Designing a minibinder for a DUF4397 protein

The target is a DUF4397 domain-containing protein from Sphingobacteriaceae.

Target sequence: MKVFTFLVLSTVFLASCQKPSNQEPDLQSAVNVVNATIGMPQMGFFINGGKIQGDLLKYTDESGYFITFPGTRSFDVAADGITDYVLKTTVTFKQNTYHTVFIVGESGSVSSFFTDDDLSNPPSGKAKLRFVNTSPDAGNLILTLKNGTSLFTEQGYKGASQFITMDPGVYDLQVKTSTGTVLVERNVTIATGVIYTAWVKGLRSGTSNSPIGLQFRSIN

Starting binder sequence: MRLKDRLEKESKIVSEYLKSGENFKKKTVKVDDDFNAVIYLIRKGGKIDVFAFLSRRPGSKRRR

The predicted pose of the binder on its target:
């Protein structure tokens, strides 16, 4: 959809002929914000100095995708959602792109990274899955089936895989270090037509209230 | 509600308010019996951003 001037109504008959099947040439951008920080149980974020959403975003929660315009904006995070800024940075939104901004790190070293999110529908009868590592102390991680089959290449801190196609079903998954130590085991059900992000949360050390784990996010 | 459907609705609201010329920081409007839209307008350096979020109305339940 055009920003505002368009869809000029005066040429009704010809507008009907220009209804293409891929009708989103001017979709701005969409972004989802994820609180993956450790030791910060909730946060607020600001775009160009304006606070977005009233409720604070709790640990492991996400804002959900919302429409943005292309271009560079200031992006700031406050632990109290008001003035206790823990991250002041910029983000650049690309036209016709879905993004996720992961807010990561621990107190005193909060940072962020983007993923480009290919949210195209899975193939008929299938699902999609990708793997993201937000654990600051776990090193390079591999997501495998319990039988040892690797689903993705290793992902370091702030690393994100591409999406793979998966059959729906019940899976026993393991997150392993590069040396084969199992850090997380999860049984999950993958449903037809759903797009999943599996992201590692927490600390390998396990000494905090944020132990290492595997969080799932789904979109249908 | 599927993601695409929600984003399509929010995109229409964003476009409506961007065109409207209204000046506000935050506004909540009724969309239907189940949902409000919460709309943010943010100005910086001569640019305007509009963000819209569908939000379930108080007292409504997902028992449709």
């Amino acid at each position: 959809m055009k920003v505002f001037t368009f869809l000029v109504l005066s040429t009704v008959f010809l507008a009907s002929c220009q209804k293409p099947s891929n009708q989103e040439p001017d979709l701005q951008s969409a972004v989802n914000v994820v609180n993956a920080t450790i030791g910060m149980p909730q946060m607020g974020f600001f775009i160009n100095g304006g606070k977005i959403q009233g409720d604070l975003l709790k640990y492991t929660d996400e804002s959900g995708y919302f429409i943005t315009f292309p271009g560079t904006r200031s992006f700031d995070v406050a632990a109290d959602g008001i003035t206790d800024y823990v991250l002041k940075t910029t983000v650049t939104f690309k036209q016709n792109t879905y993004h996720t901004v992961f807010i990561v790190g621990e107190s005193g070293s909060v940072s962020s990274f983007f993923t480009d999110d290919d949210l195209s529908n899975p193939p008929s009868g299938k699902a999609k899955l990708r793997f993201v590592n937000t654990s600051p102390d776990a090193g390079n991680l591999i997501l495998t089936l319990k039988n040892g089959t690797s689903l993705f290449t290793e992902q370091g801190y702030k690393g994100a895989s591409q999406f793979i196609t998966m059959d729906p079903g019940v899976y026993d998954l393991q997150v392993k270090t590069s040396t084969g130590t199992v850090l997380v085991e999860r049984n999950v059900t993958i449903a037809t037509g759903v797009i999943y992000t599996a992201w590692v949360k927490g600390l390998r050390s396990g000494t905090s209230n944020s132990p290492i784990g595997l969080q799932f996010r789904s979109i249908n | 509600m599927r993601l695409k459907d929600r984003l399509e609705k929010e995109s229409k609201i964003v476009s409506e308010y961007l065109k409207s010329g209204e000046n506000f920081k935050k506004k909540t409007v009724k969309v239907d019996d189940d949902f409000n839209a919460v709309i943010y307008l943010i100005r910086k350096g001569g640019k305007i951003d509009v963000f819209a979020f569908l939000s379930r109305r108080p007292g409504s339940k997902r028992r449709r």

Every structure here is a prediction, and each verdict on binding comes from scoring those structures, not from measurement.

Problem: Asp49, on the binder's third strand, forms a salt bridge with target Arg73. How does p.Asp49Phe compare with the baseline, the best design so far?

Solution: It ranks far worse, and no reliable bound arrangement emerges. Phenylalanine cannot pair with arginine's positive charge, so losing the salt bridge is a likely cause.

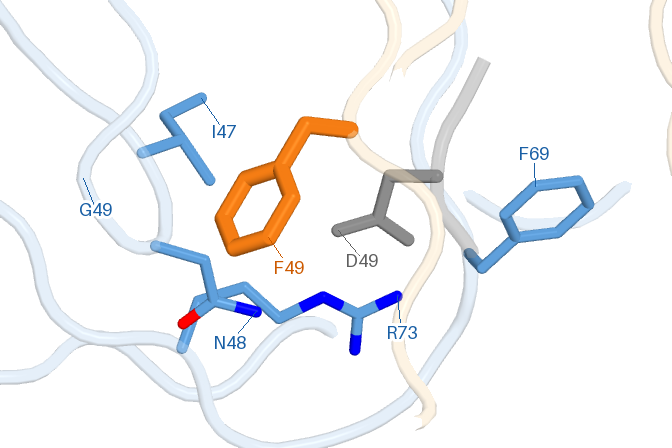
The p.Asp49Phe variant is overlaid on the earlier pose near target Phe69 and Arg73, with the old side chain gray, the new one orange and target residues blue. Throughout, dashed lines are the polar contacts of just the one model drawn; only those that persist from model to model count as bonds in the text.

Problem: Leu18, in the binder's first helix, rests against target Phe69. What does p.Leu18Ala do?

Solution: The variant is far inferior by the score and cannot be docked with confidence. A lone methyl group probably leaves too little hydrophobic surface here.

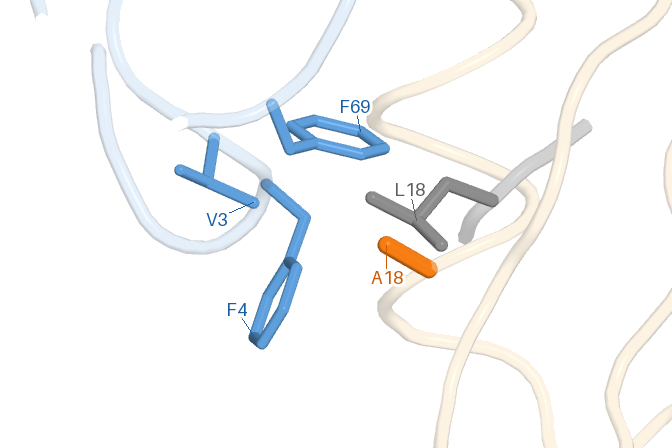
The p.Leu18Ala variant is overlaid on the earlier pose near target Val3, Phe4 and Phe69.

Problem: Neighbouring binder residue Lys19 only grazes target Val3 and Thr5. What follows from p.Lys19Arg?

Solution: The modelled interaction gets stronger, and this variant becomes the baseline. The binder repositions, and Arg19 forms a salt bridge with target Asp26. Arginine's longer reach and broad charged tip may favor that pairing.

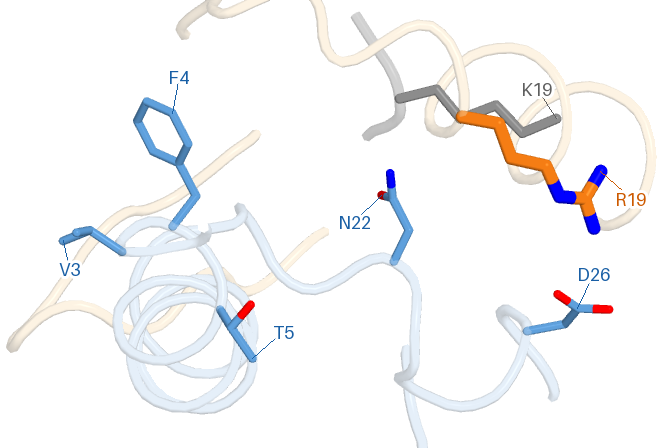
The p.Lys19Arg edit is shown with target Val3, Thr5 and Asp26.

Problem: Ala52, on the binder's third strand, touches target Ile67 and shares a backbone hydrogen bond with it. How does p.Ala52Trp fare?

Solution: It ranks far worse, with no trustworthy placement on the target. Backbone pairing brings the chains close, probably leaving no room for a large ring.

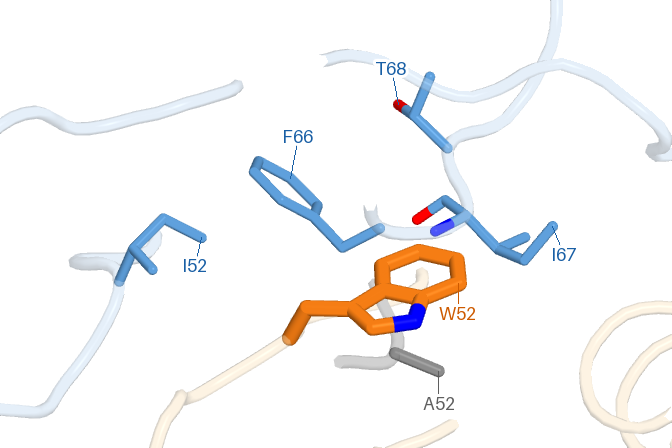
The p.Ala52Trp edit is shown with target Ile52, Phe66, Ile67 and Thr68.

Problem: In the current baseline, binder Leu18 lies against target Leu27. What comes of p.Leu18Thr?

Solution: The modelled interaction gets much weaker. The binder shifts, Thr18 meets target Phe69, and binder Lys4 and Glu8 lose target Tyr98. Threonine, shorter and more polar, seems a poor substitute for leucine's hydrophobic bulk.

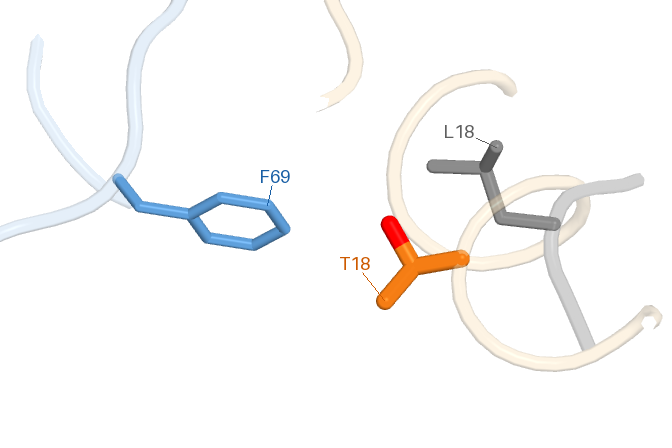
The p.Leu18Thr edit is shown by target Phe69, with the old binder overlaid on the new pose.

Problem: Arg2, in the binder's opening loop, hydrogen-bonds to target Asn121 and the Gly193 backbone, and touches Asn220. Where does p.Arg2Val rank?

Solution: About level with the baseline, which stays. Val2 merely brushes target Asn220, but in the shifted pose binder Met1 picks up target Leu119, Asn121 and Ile195, perhaps making up the loss.

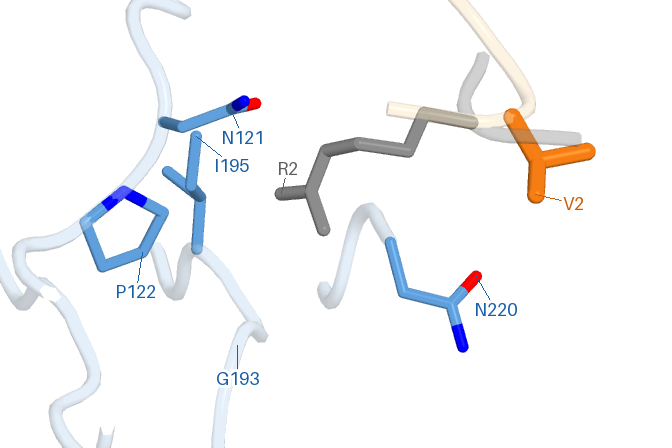
The p.Arg2Val edit is shown with target Asn121, Gly193, Ile195 and Asn220.

Problem: Phe51, on the binder's third strand, nestles among target Ile47, Ile52, Phe66 and Thr68. What is the effect of p.Phe51Leu?

Solution: By the score, it is far inferior. The pose moves, and Leu51 keeps target Ile52 and Phe66 but loses Ile47 and Thr68. The broad aromatic ring apparently covers this patch in a way leucine cannot.

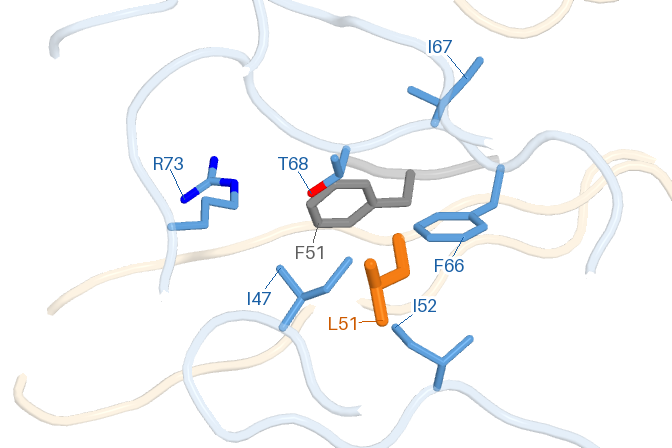
The p.Phe51Leu edit is shown with target Ile47, Ile52, Phe66 and Thr68.

Problem: Leu7, in the binder's first helix, sits against target Tyr65 and Tyr98. How does p.Leu7Ala compare?

Solution: The modelled interaction weakens sharply. Ala7 only skims target Ile67 and Tyr98, and the displaced binder loses the backbone bond between its Leu3 and target Asn220. Leucine's packing against the tyrosines probably steadies this end of the helix.

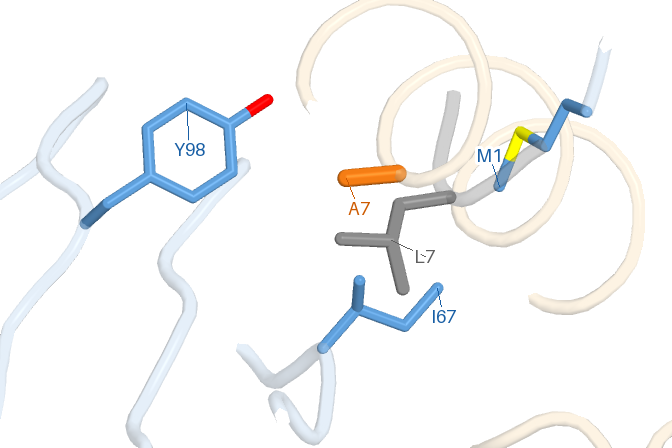
The p.Leu7Ala edit is shown near target Ile67 and Tyr98, with the old binder overlaid on the new pose.

Problem: What happens when binder Leu18, which contacts target Leu27, receives the edit p.Leu18Val?

Solution: The variant ranks far worse. The pose changes, Val18 meets target Phe69, and binder Val50 loses target Leu27. Valine is nonpolar, yet like alanine and threonine it is smaller than leucine, which suggests that reach matters here.

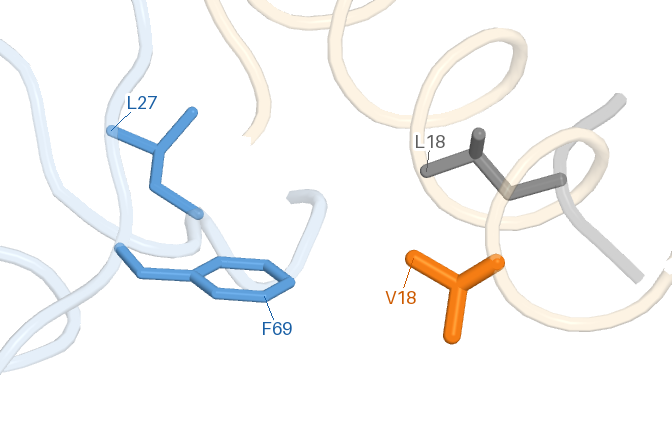
The p.Leu18Val edit is shown with target Leu27 and Phe69.

Problem: Glu8, in the binder's first helix, hydrogen-bonds to target Tyr98. What does p.Glu8Asp bring?

Solution: The ranking is essentially unchanged, and the baseline stays. Asp8 keeps the bond as the pose adjusts, so either acidic side chain appears able to reach the tyrosine.

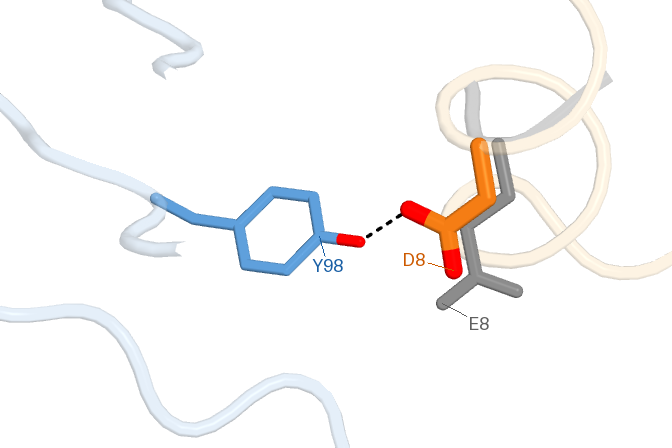
The p.Glu8Asp edit is shown with target Tyr98.

Problem: Leu3, early in the same binder helix, contacts target Tyr65 and Ile219 and pairs its backbone with Asn220. How does p.Leu3Phe do?

Solution: It is inferior by the score. Phe3 retains these contacts, while binder Glu8 loses its bond to target Tyr98. That loss also occurs with p.Arg2Val at no net cost, so the contacts do not clearly explain the drop.

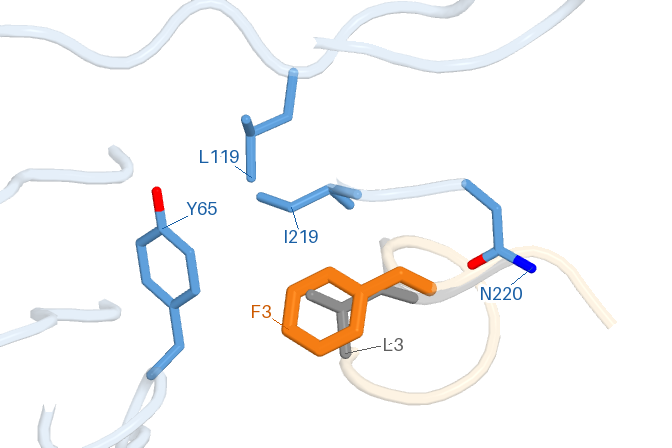
The p.Leu3Phe edit is shown with target Tyr65, Leu119, Ile219 and Asn220.

Problem: Ser11, in the binder's first helix, hydrogen-bonds to the backbone of target Leu27. What results from p.Ser11Tyr?

Solution: A much weaker modelled interaction. Tyr11 lies against target Leu27, Gln28 and Ile67, but the binder moves, and its Lys4, Glu8 and Val14 all lose contacts. The bulky ring may wedge the helix out of place.

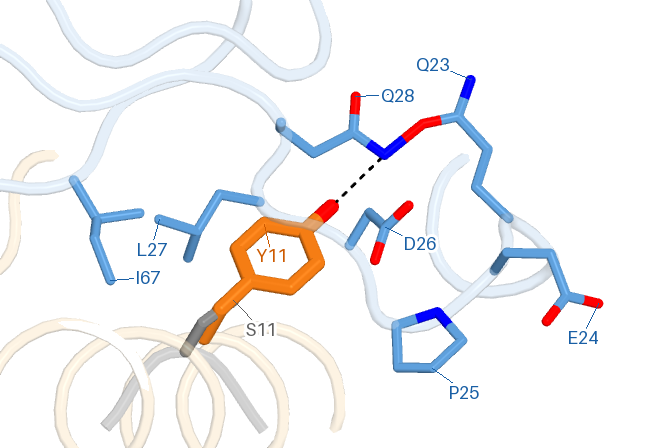
The p.Ser11Tyr edit is shown with target Leu27, Gln28 and Ile67.

Problem: Binder Leu7 contacts target Tyr65 and Tyr98. Where does p.Leu7Glu leave the design?

Solution: It ranks far worse, and the prediction finds no dependable binding position. Burying a carboxylate against aromatic rings is probably costly, since the charge must shed its water.

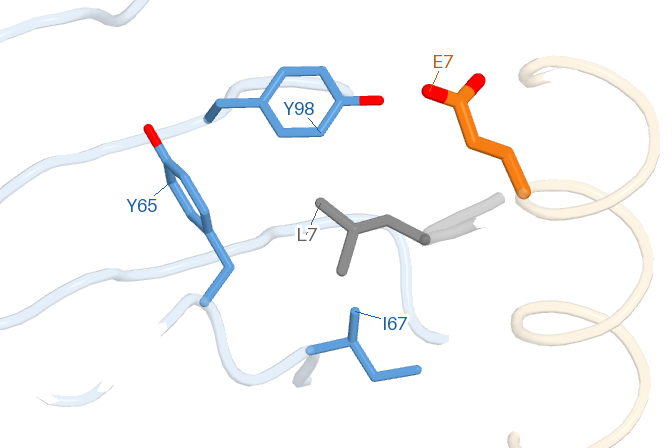
The p.Leu7Glu variant is overlaid on the earlier pose near target Tyr65, Ile67 and Tyr98.

Problem: Leu54, on the binder's third strand, has no consistent contact with the target. How does p.Leu54Ile compare?

Solution: The variant ranks worse. Ile54 has no regular target partner either, though binder Glu8 loses its bond to target Tyr98. The contacts give no clear cause; the different branching might disturb the binder's own packing.

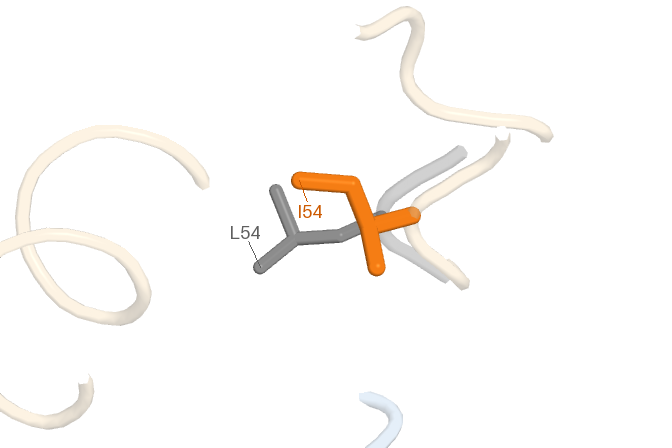
The p.Leu54Ile edit is shown, with no target residue near enough to draw.

Problem: Binder Ala52 touches target Ile67 and pairs with its backbone. What does p.Ala52Lys do?

Solution: The result is far inferior by the score, with no convincing docked arrangement. Flexible lysine suffers as rigid tryptophan does, suggesting that this spot has room only for a small side chain.

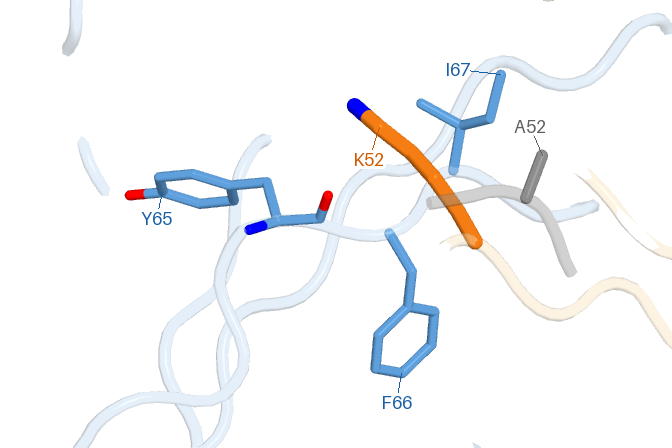
The p.Ala52Lys variant is overlaid on the earlier pose near target Tyr65, Phe66 and Ile67.

Problem: Glu10, in the binder's first helix, leans on target Ile67. What follows from p.Glu10Leu?

Solution: The variant is superior by the score and becomes the baseline. Leu10 keeps the contact, and a nonpolar side chain likely suits isoleucine better than a charged one. As the pose shifts, binder Val50 gains target Thr68, while binder Glu8 loses target Tyr98 and binder Ser11 and Val14 lose target Leu27.

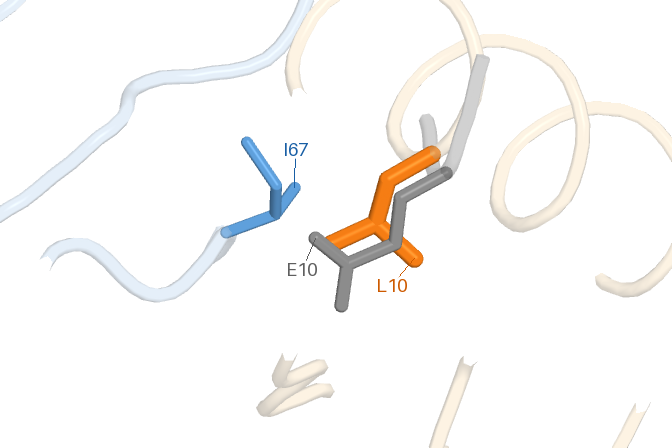
The p.Glu10Leu edit is shown with target Ile67.

Problem: In this baseline, binder Leu7 still lies against target Tyr65 and Tyr98. How does p.Leu7Tyr fare?

Solution: The modelled interaction gets weaker. Tyr7 keeps both partners and adds a hydrogen bond to the backbone of target Tyr65, but binder Leu3 loses target Tyr65 and binder Lys4 loses target Tyr98. The larger ring may crowd out its neighbours. Taken with alanine and glutamate, this points to a site suited to a medium-sized nonpolar residue.

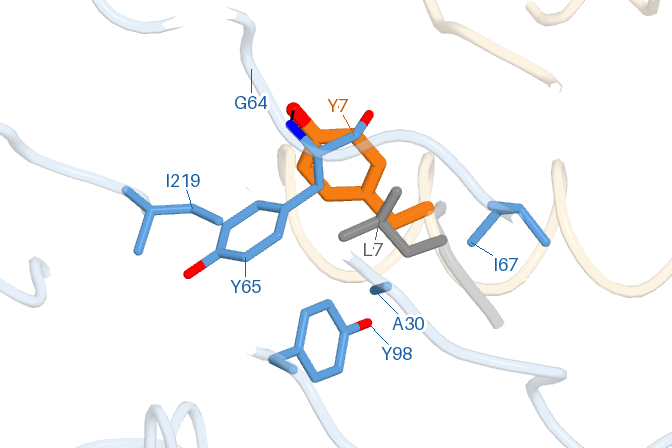
The p.Leu7Tyr edit is shown with target Tyr65, Ile67, Tyr98 and Ile219.

The best design overall carries p.Lys19Arg and p.Glu10Leu. It ranks far better than the start, and its interface is predicted with confidence.

Final binder sequence: MRLKDRLEKLSKIVSEYLRSGENFKKKTVKVDDDFNAVIYLIRKGGKIDVFAFLSRRPGSKRRR

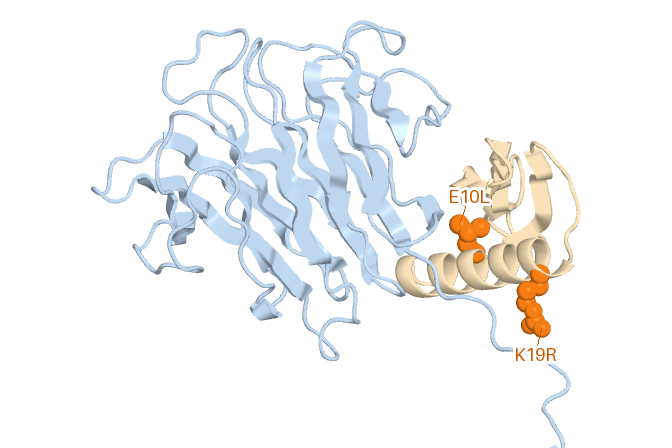
The final complex shows the target in pale blue and the binder in pale orange, with side chains that differ from the start as orange spheres.

The predictions favor a binder that engages this target with both a strand and a helix. On the strand, they favor acidic Asp49 opposite target Arg73, aromatic Phe51 against target Ile47, Ile52, Phe66 and Thr68, and small Ala52 where the backbone pairs with target Ile67.

On the helix, they favor leucines: Leu3 by target Tyr65 and Ile219, Leu7 by target Tyr65 and Tyr98, Leu10 by target Ile67, and Leu18 by target Phe69. Arginine is preferred to lysine at binder position 19, although its salt bridge is not among the final contacts. Binder positions 2 and 8 tolerate the substitutions tried.

The predictions argue against shrinking binder residues 7, 18 or 51, putting bulky side chains at 3, 7, 11 or 52, placing a charge at 7, or removing the acid at 49. Even binder Leu54, with no consistent target contact, is preferred to isoleucine.